The target is a STAS/SEC14 domain-containing protein.

Target sequence: MSYRITVKDNLLHLQYIGYVNGLQVMQVINDPGFLPNLKKVDRAIFDFSNTDEVDLSFEEVKSFGTLGMVESNFIDSLHIIIILSSEAGRARAQHYVDATGTGKWKFDLVLTMQEAMQCFEK

Starting minibinder sequence: MKKRRFALLMIRAFIKIFFWLIEDNPDEAREFEADFLENEGSGNFVKSIENFFINAKKFFKKEKDKYKEDFKEFFKVFKEFAKEVIEEEKEEKQ

Backbone model:
């Protein structure tokens, strides 16, 4: 289980690899390569497409969304695409979007990188 | 046990939001984080959460008008979550 954060062309790409749990997501949020760079870009991809298992409870996801709510007061307009590991994860990802709040960040939930790049062309 | 570590990382994430996004002041972030780590080293989760609220309350008294509105909503939500975790920890110690 690992993750990689890359920033290029006004886009932060956060990729999770293998097994993902709530502690790993919290470690990403605490990584100095995440929030400072997220503030500098207009677009982000939270990419779960290369994961074997996503072990996140709805309670943990609510916590991530609550942190996102606070972050959105200090990070201007941001378009976040979440690439799901599978369609089964859509409800959990929507729960994160709901907990972050409305109107400050734009979200799209997709299944592939191709779909993610198409969202940015809208 | 996993909930305990999760809650502590959530507190640390909040501290980092404050200093990375709002203050952009690494020295103050290090000082606040150092104070939290000193209290966390007690090894007692309930005490660590209590000390976090004491330090945050003291901080807001000092910076009351500057940051009050920006953090009210977070503290409201986190306080409710932390109470549930603390109550679960107490029940597990029976």

Every structure and binding effect here is computed rather than measured.

What happens when binder aspartate 70, which has no steady contact with the target, changes to isoleucine?

Result: The modelled interface deteriorates, and the starting design remains the current lead. The candidate has no reliable pose, so contacts cannot explain the loss.

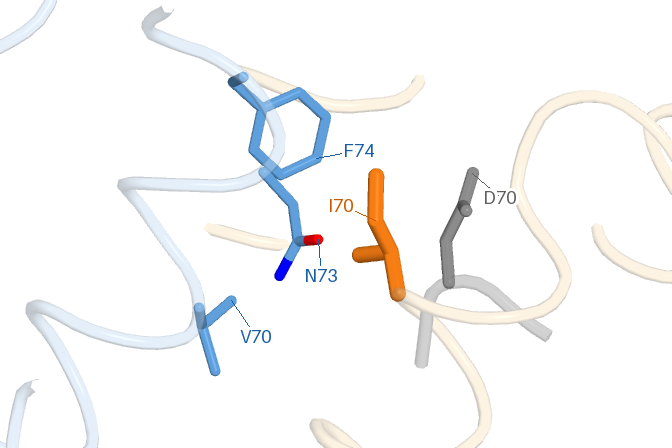
Aspartate 70 to isoleucine, with the old side chain gray, the new one orange, and target Val70, Asn73 and Phe74 blue. These views use one predicted model apiece and draw its polar contacts as dashes; the text follows the consensus of the predictions, so the two can differ.

Binder Trp20 lies against target Asn30, Asp31, Pro32, Leu35 and Pro36. How does tryptophan 20 to leucine fare?

Result: It performs about equally in silico and is not kept. Leu20 rests on target Lys39 and Phe74 instead, which may compensate for the lost packing.

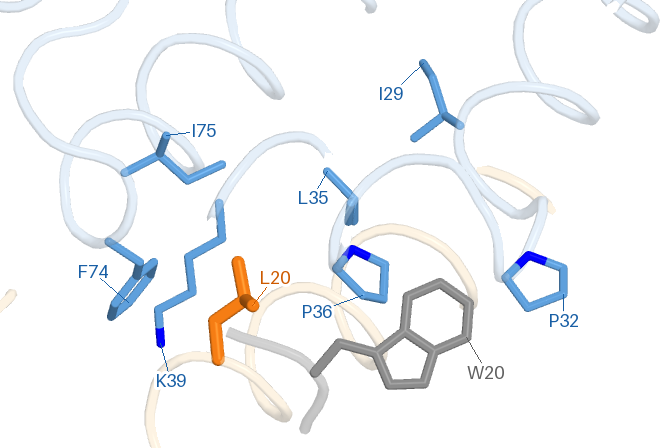
Tryptophan 20 to leucine, near target Pro32, Leu35, Pro36, Lys39 and Phe74.

Neither binder Leu8 nor Glu84 steadily touches the target. What comes of swapping leucine 8 to isoleucine and glutamate 84 to lysine?

Result: The pair is expected to hurt greatly and is dropped. No dependable pose emerges, and the old contacts offer no explanation; the binder's own helices may be affected.

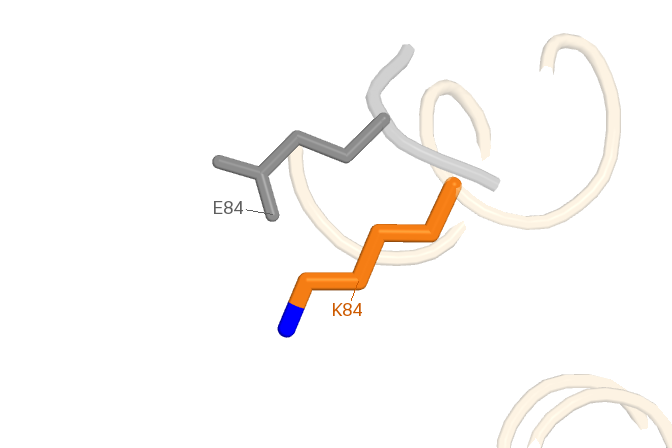
Glutamate 84 to lysine, laid onto the earlier design's pose, with no target residue close enough to draw.

Binder Lys2 grazes target Leu23, and binder Arg5 rests against it. What about lysine 2 to alanine with arginine 5 to lysine?

Result: This candidate underperforms the current lead in silico. Its placement is uncertain; the shorter side chains may cover Leu23 less well.

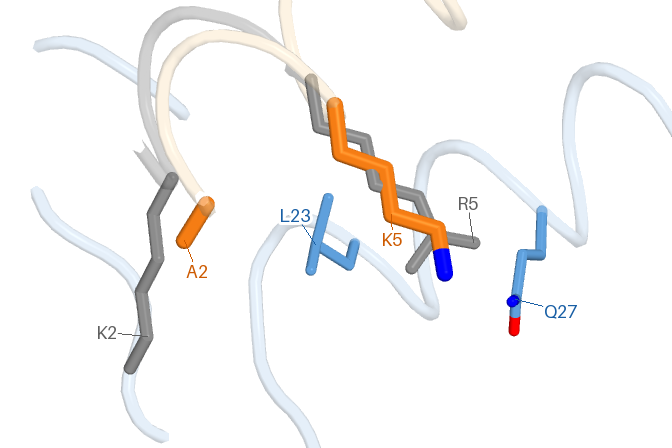
Lysine 2 to alanine and arginine 5 to lysine, near target Leu23 and Gln27.

Binder Ile17 meets target Leu67, Val70 and Glu71, while binder Phe81 makes no steady contact. What follows from isoleucine 17 to tryptophan plus phenylalanine 81 to histidine?

Result: The modelled interface deteriorates sharply, leaving no trustworthy pose. Tryptophan could crowd the target helix, or histidine could unsettle the binder's fold; the effects are not separated.

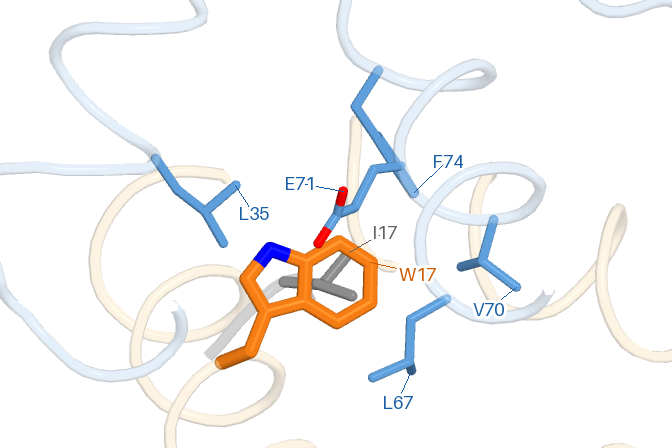
Isoleucine 17 to tryptophan, among target Leu35, Leu67, Val70, Glu71 and Phe74.

Binder Phe6 nestles among target Gly22, Met26, Glu60, Ser63 and Phe64. What does phenylalanine 6 to asparagine do?

Result: The swap is expected to hurt badly. Its contacts are unresolved, but a small polar amide probably cannot fill the space the aromatic ring occupies between two target helices.

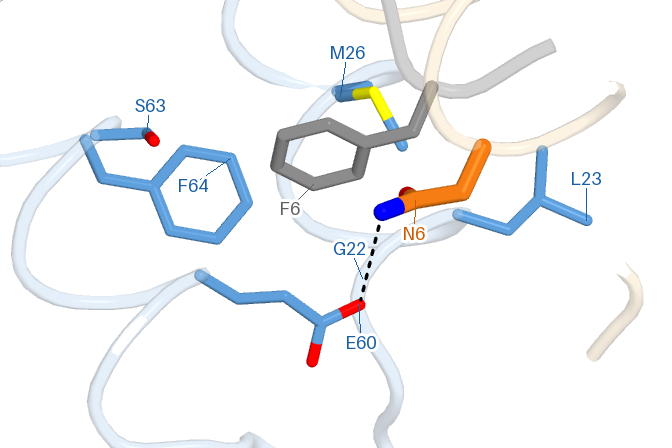
Phenylalanine 6 to asparagine, among target Gly22, Met26, Glu60, Ser63 and Phe64.

How does tryptophan 20 to phenylalanine fare, where the binder's indole covers target Asn30, Asp31, Pro32, Leu35 and Pro36?

Result: In silico it underperforms, with no settled pose. Since leucine is tolerated here, smaller size alone is an unlikely explanation; shape may matter more than aromaticity.

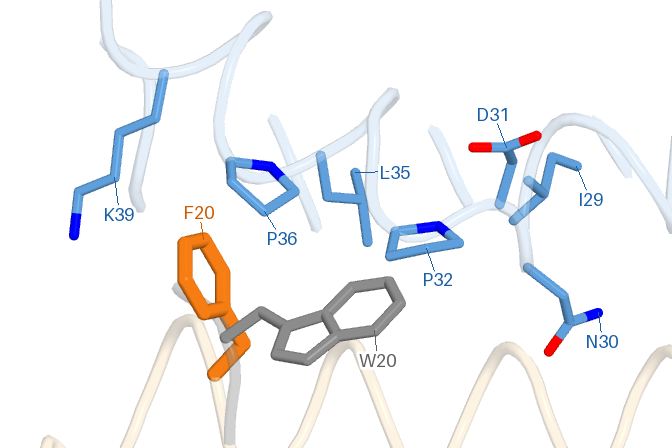
Tryptophan 20 to phenylalanine, near target Asn30, Asp31, Pro32, Leu35 and Pro36.

What if binder aspartate 70, without a steady target partner, changes to histidine?

Result: The modelled interface deteriorates severely. The binder cannot be placed with confidence, and the contacts give no reason why.

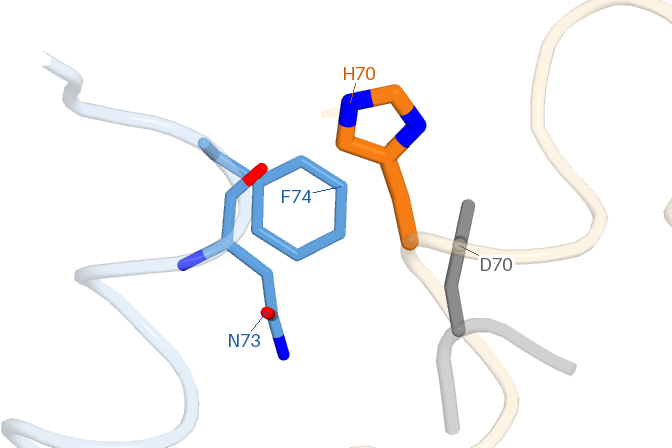
Aspartate 70 to histidine, beside target Asn73 and Phe74.

Binder Ala13 touches target Leu67, and its backbone hydrogen-bonds to target Asn30. What is the effect of alanine 13 to glutamate?

Result: It is expected to hurt considerably. No reliable pose shows the new contacts, but a long, charged side chain probably fits poorly where a methyl group meets leucine.

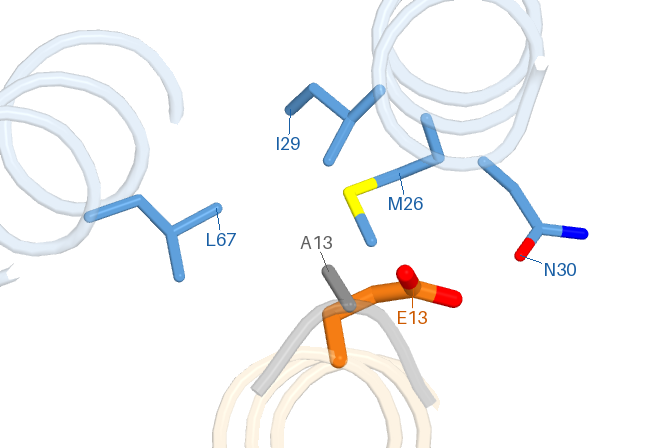
Alanine 13 to glutamate, among target Met26, Ile29, Asn30 and Leu67.

On the binder's fourth helix, Glu73 touches target Met69, and Phe74 leans on target Leu67 and Val70. How do glutamate 73 to glutamine and phenylalanine 74 to histidine perform together?

Result: The candidate underperforms heavily in silico, and its pose is uncertain. Either the lost charge or the more polar ring could contribute.

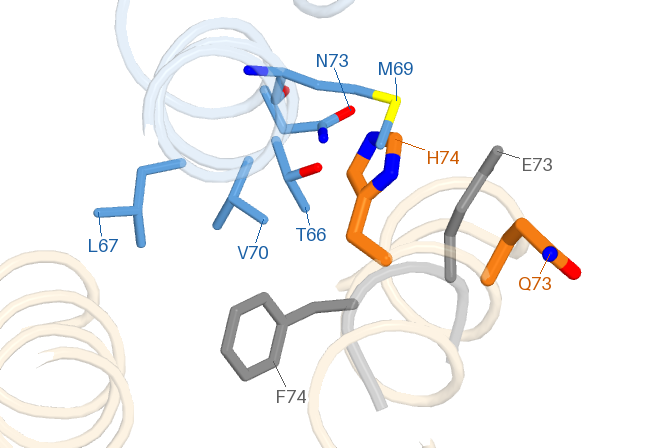
Glutamate 73 to glutamine and phenylalanine 74 to histidine, near target Leu67, Met69, Val70 and Asn73.

What about binder phenylalanine 74 to histidine alone, at that contact with target Leu67 and Val70?

Result: Again the modelled interface deteriorates greatly, without a convincing pose. This swap suffices for a large loss, probably because polar histidine suits those hydrophobic neighbours poorly.

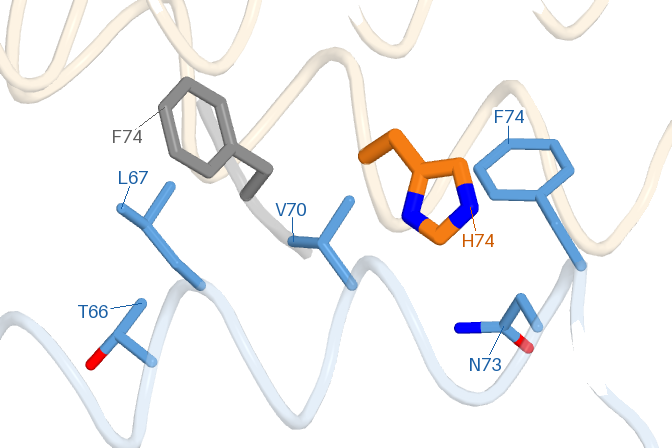
Phenylalanine 74 to histidine, near target Thr66, Leu67 and Val70.

Binder Leu9 sits against target Met26 and makes a backbone hydrogen bond to target Asn30. How does leucine 9 to glutamine compare?

Result: This swap is expected to hurt. The new arrangement is unclear, though an amide is plausibly a poorer partner than leucine for nonpolar methionine.

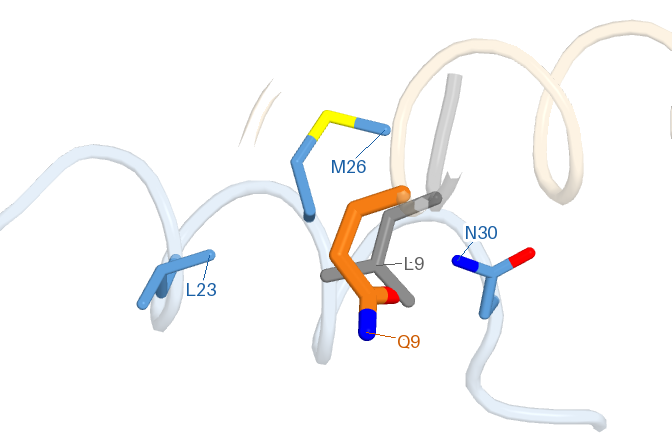
Leucine 9 to glutamine, near target Leu23, Met26 and Asn30.

Binder Met10 contacts target Met26 and Ser63, while binder Lys16 lies along target Asn30, hydrogen-bonding to its backbone and side chain. What happens with methionine 10 to phenylalanine and lysine 16 to asparagine?

Result: The pair underperforms in silico and yields no firm pose. A rigid ring may fit worse than methionine, or asparagine may be too short to reach Asn30.

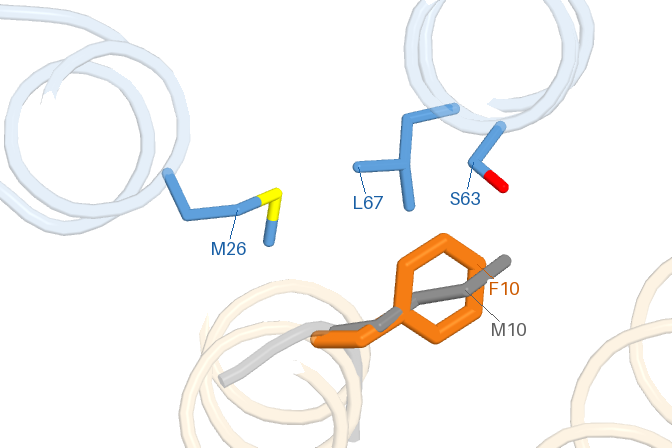
Methionine 10 to phenylalanine, near target Met26, Ser63 and Leu67.

What follows when binder arginine 5, resting on target Leu23, changes to glutamine?

Result: The modelled interface deteriorates, and its geometry is uncertain. Arginine's length may help cover Leu23, which would also fit the earlier candidate carrying lysine here.

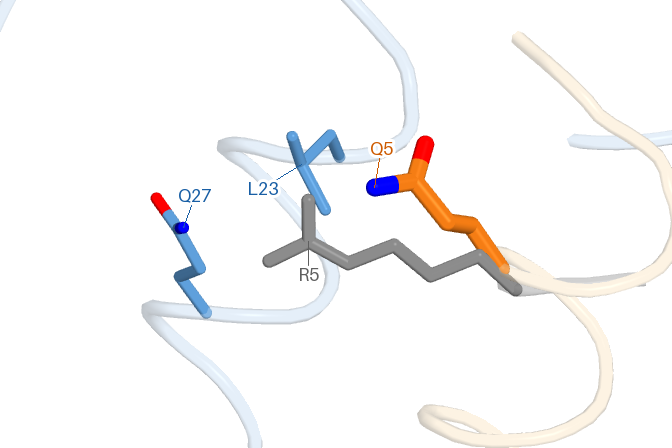
Arginine 5 to glutamine, beside target Leu23 and Gln27.

Binder Leu9 contacts target Met26 and Asn30, and binder Phe14 only brushes target Leu67. How do leucine 9 to glutamate and phenylalanine 14 to glutamine fare?

Result: They are expected to hurt, so the starting design is still the current lead. No secure pose emerges. Lost hydrophobic packing would fit both polar replacements of Leu9, but Gln14 may also contribute.

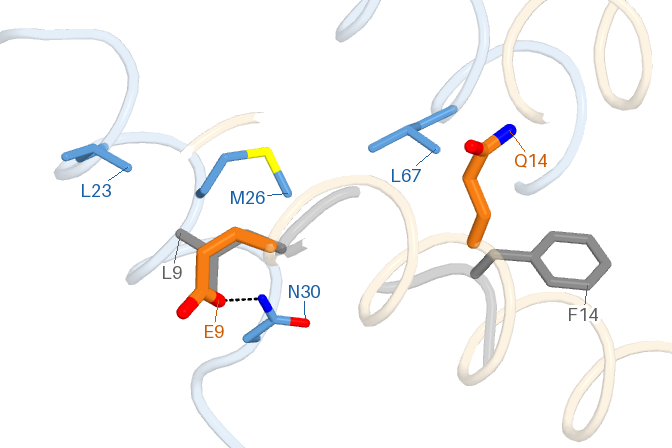
Leucine 9 to glutamate and phenylalanine 14 to glutamine, near target Leu23, Met26, Asn30 and Leu67.

Binder Lys2 scarcely reaches target Leu23, and binder Asp70 has no steady partner. What comes of lysine 2 to tyrosine with aspartate 70 to isoleucine?

Result: The modelled interface improves, and both swaps enter the current lead. Tyr2 packs against target Asn21, Leu23 and Glu60, hydrogen-bonding to Glu60 and the target's Gly22 backbone. Ile70 meets target Val70, Asn73 and Phe74, while binder Phe6 gains contact with target Leu23. Because Ile70 alone underperforms, tyrosine appears to make the difference, perhaps by anchoring the start of the first helix.

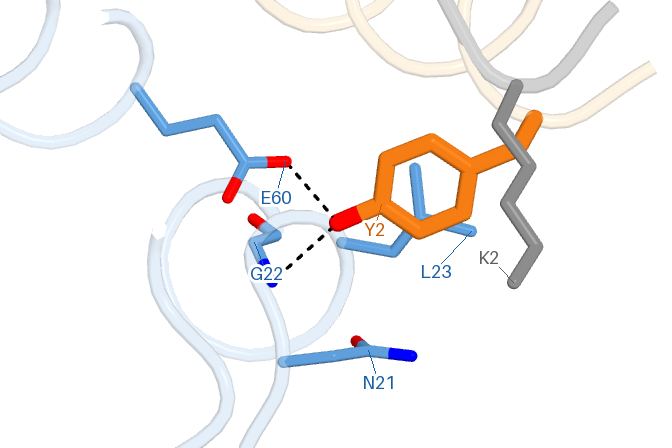
Lysine 2 to tyrosine, among target Asn21, Gly22, Leu23 and Glu60.

Binder Tyr2 now engages target Asn21, Gly22, Leu23 and Glu60, while binder Arg12 skims target Asn30. What about tyrosine 2 to glutamine with arginine 12 to phenylalanine?

Result: The candidate greatly underperforms in silico and is dropped. Gln2 holds no steady contact, and Phe12 only grazes Asn30. Losing tyrosine's packing and hydrogen bonds is a likely cause, though neither swap is isolated.

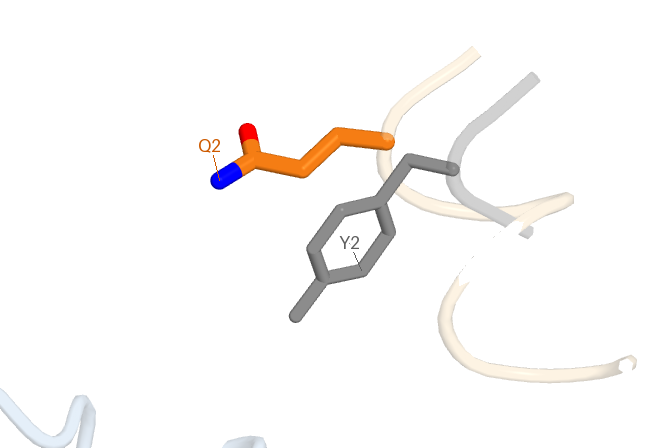
Tyrosine 2 to glutamine, with the old binder laid onto the new pose and no target residue close enough to draw.

Binder Ile70 lies against target Val70, Asn73 and Phe74. What does isoleucine 70 to arginine do?

Result: It is expected to help greatly and joins Tyr2 in the current lead. Arg70 lies along target Asn73 and Phe74 and hydrogen-bonds to the Asn73 backbone. Binder Phe74 and Val77 gain contact with target Val70, with Val77 leaving target Thr66. Arginine's long stem and polar tip probably combine packing with bonding, apparently outweighing the nearby positive charge of target Lys104.

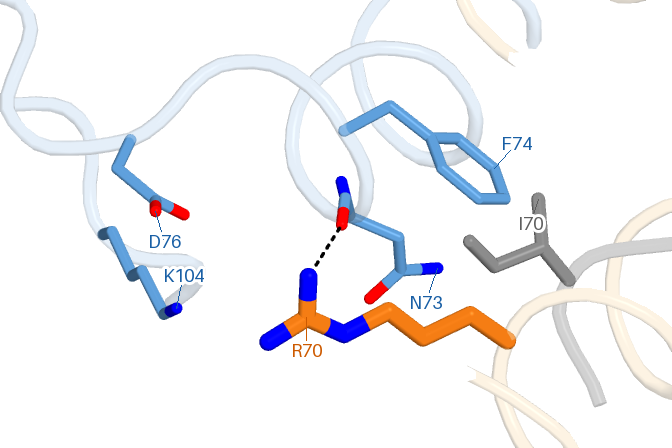
Isoleucine 70 to arginine, with the old binder laid onto the new pose, near target Asn73, Phe74, Asp76 and Lys104.

Binder Lys16 hydrogen-bonds to target Asn30 and packs against it, while binder Arg70 engages target Asn73 and Phe74. How do lysine 16 to arginine and arginine 70 to isoleucine compare?

Result: The modelled interface deteriorates, and neither swap is kept. Arg16 retains the hydrogen bonds to Asn30 but loses the packing. Ile70 touches target Val70 and Asn73 without the backbone bond, and binder Met10 and Phe14 lose target Leu67 as other contacts shift. Undoing Arg70 could account for the decline, so Arg16 need not be harmful.

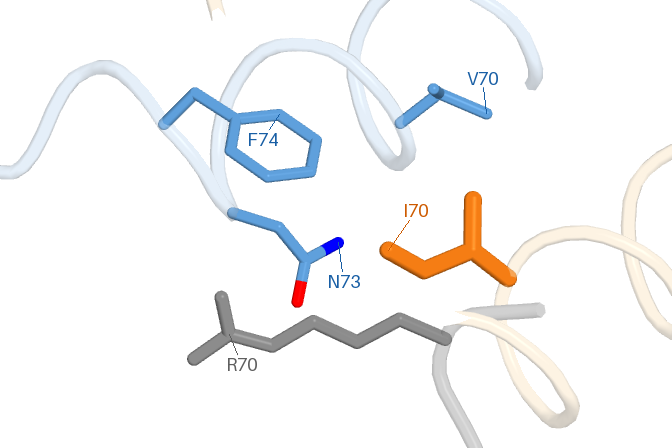
Arginine 70 to isoleucine, with the old binder laid onto the new pose, near target Val70, Asn73 and Phe74.

The best design carries lysine 2 to tyrosine and aspartate 70 to arginine, and it far outperforms the starting design in silico, with a confidently predicted interface.

Final sequence: MYKRRFALLMIRAFIKIFFWLIEDNPDEAREFEADFLENEGSGNFVKSIENFFINAKKFFKKEKDKYKERFKEFFKVFKEFAKEVIEEEKEEKQ

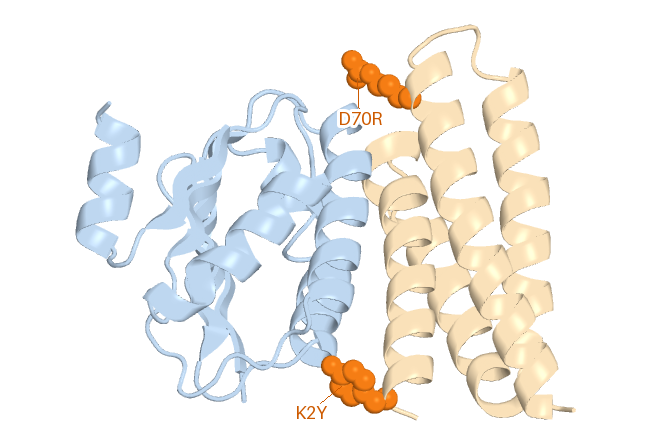
The whole final complex, with the target pale blue, the binder pale orange, and the changed side chains, Tyr2 and Arg70, as orange spheres.

The predictions favor a largely hydrophobic face on the binder's first helix: aromatic Phe6 between two target helices, nonpolar Leu9 against target Met26, and small Ala13 beside target Leu67. Binder Met10, Ile17 and Lys16, which bonds to target Asn30, extend that face, though they are changed only in paired swaps. Long Arg5 suits target Leu23, and binder position 20 accepts tryptophan or leucine better than phenylalanine. On the fourth helix, binder Phe74 supplies a nonpolar ring for target Val70.

At the edges, the predictions favor side chains that both pack and hydrogen-bond: Tyr2 toward target Gly22 and Glu60, and Arg70, tested only alongside Tyr2, toward the target's Asn73 backbone. They disfavor polar replacements at binder positions 6, 9 and 74, glutamate at 13, and histidine at 70.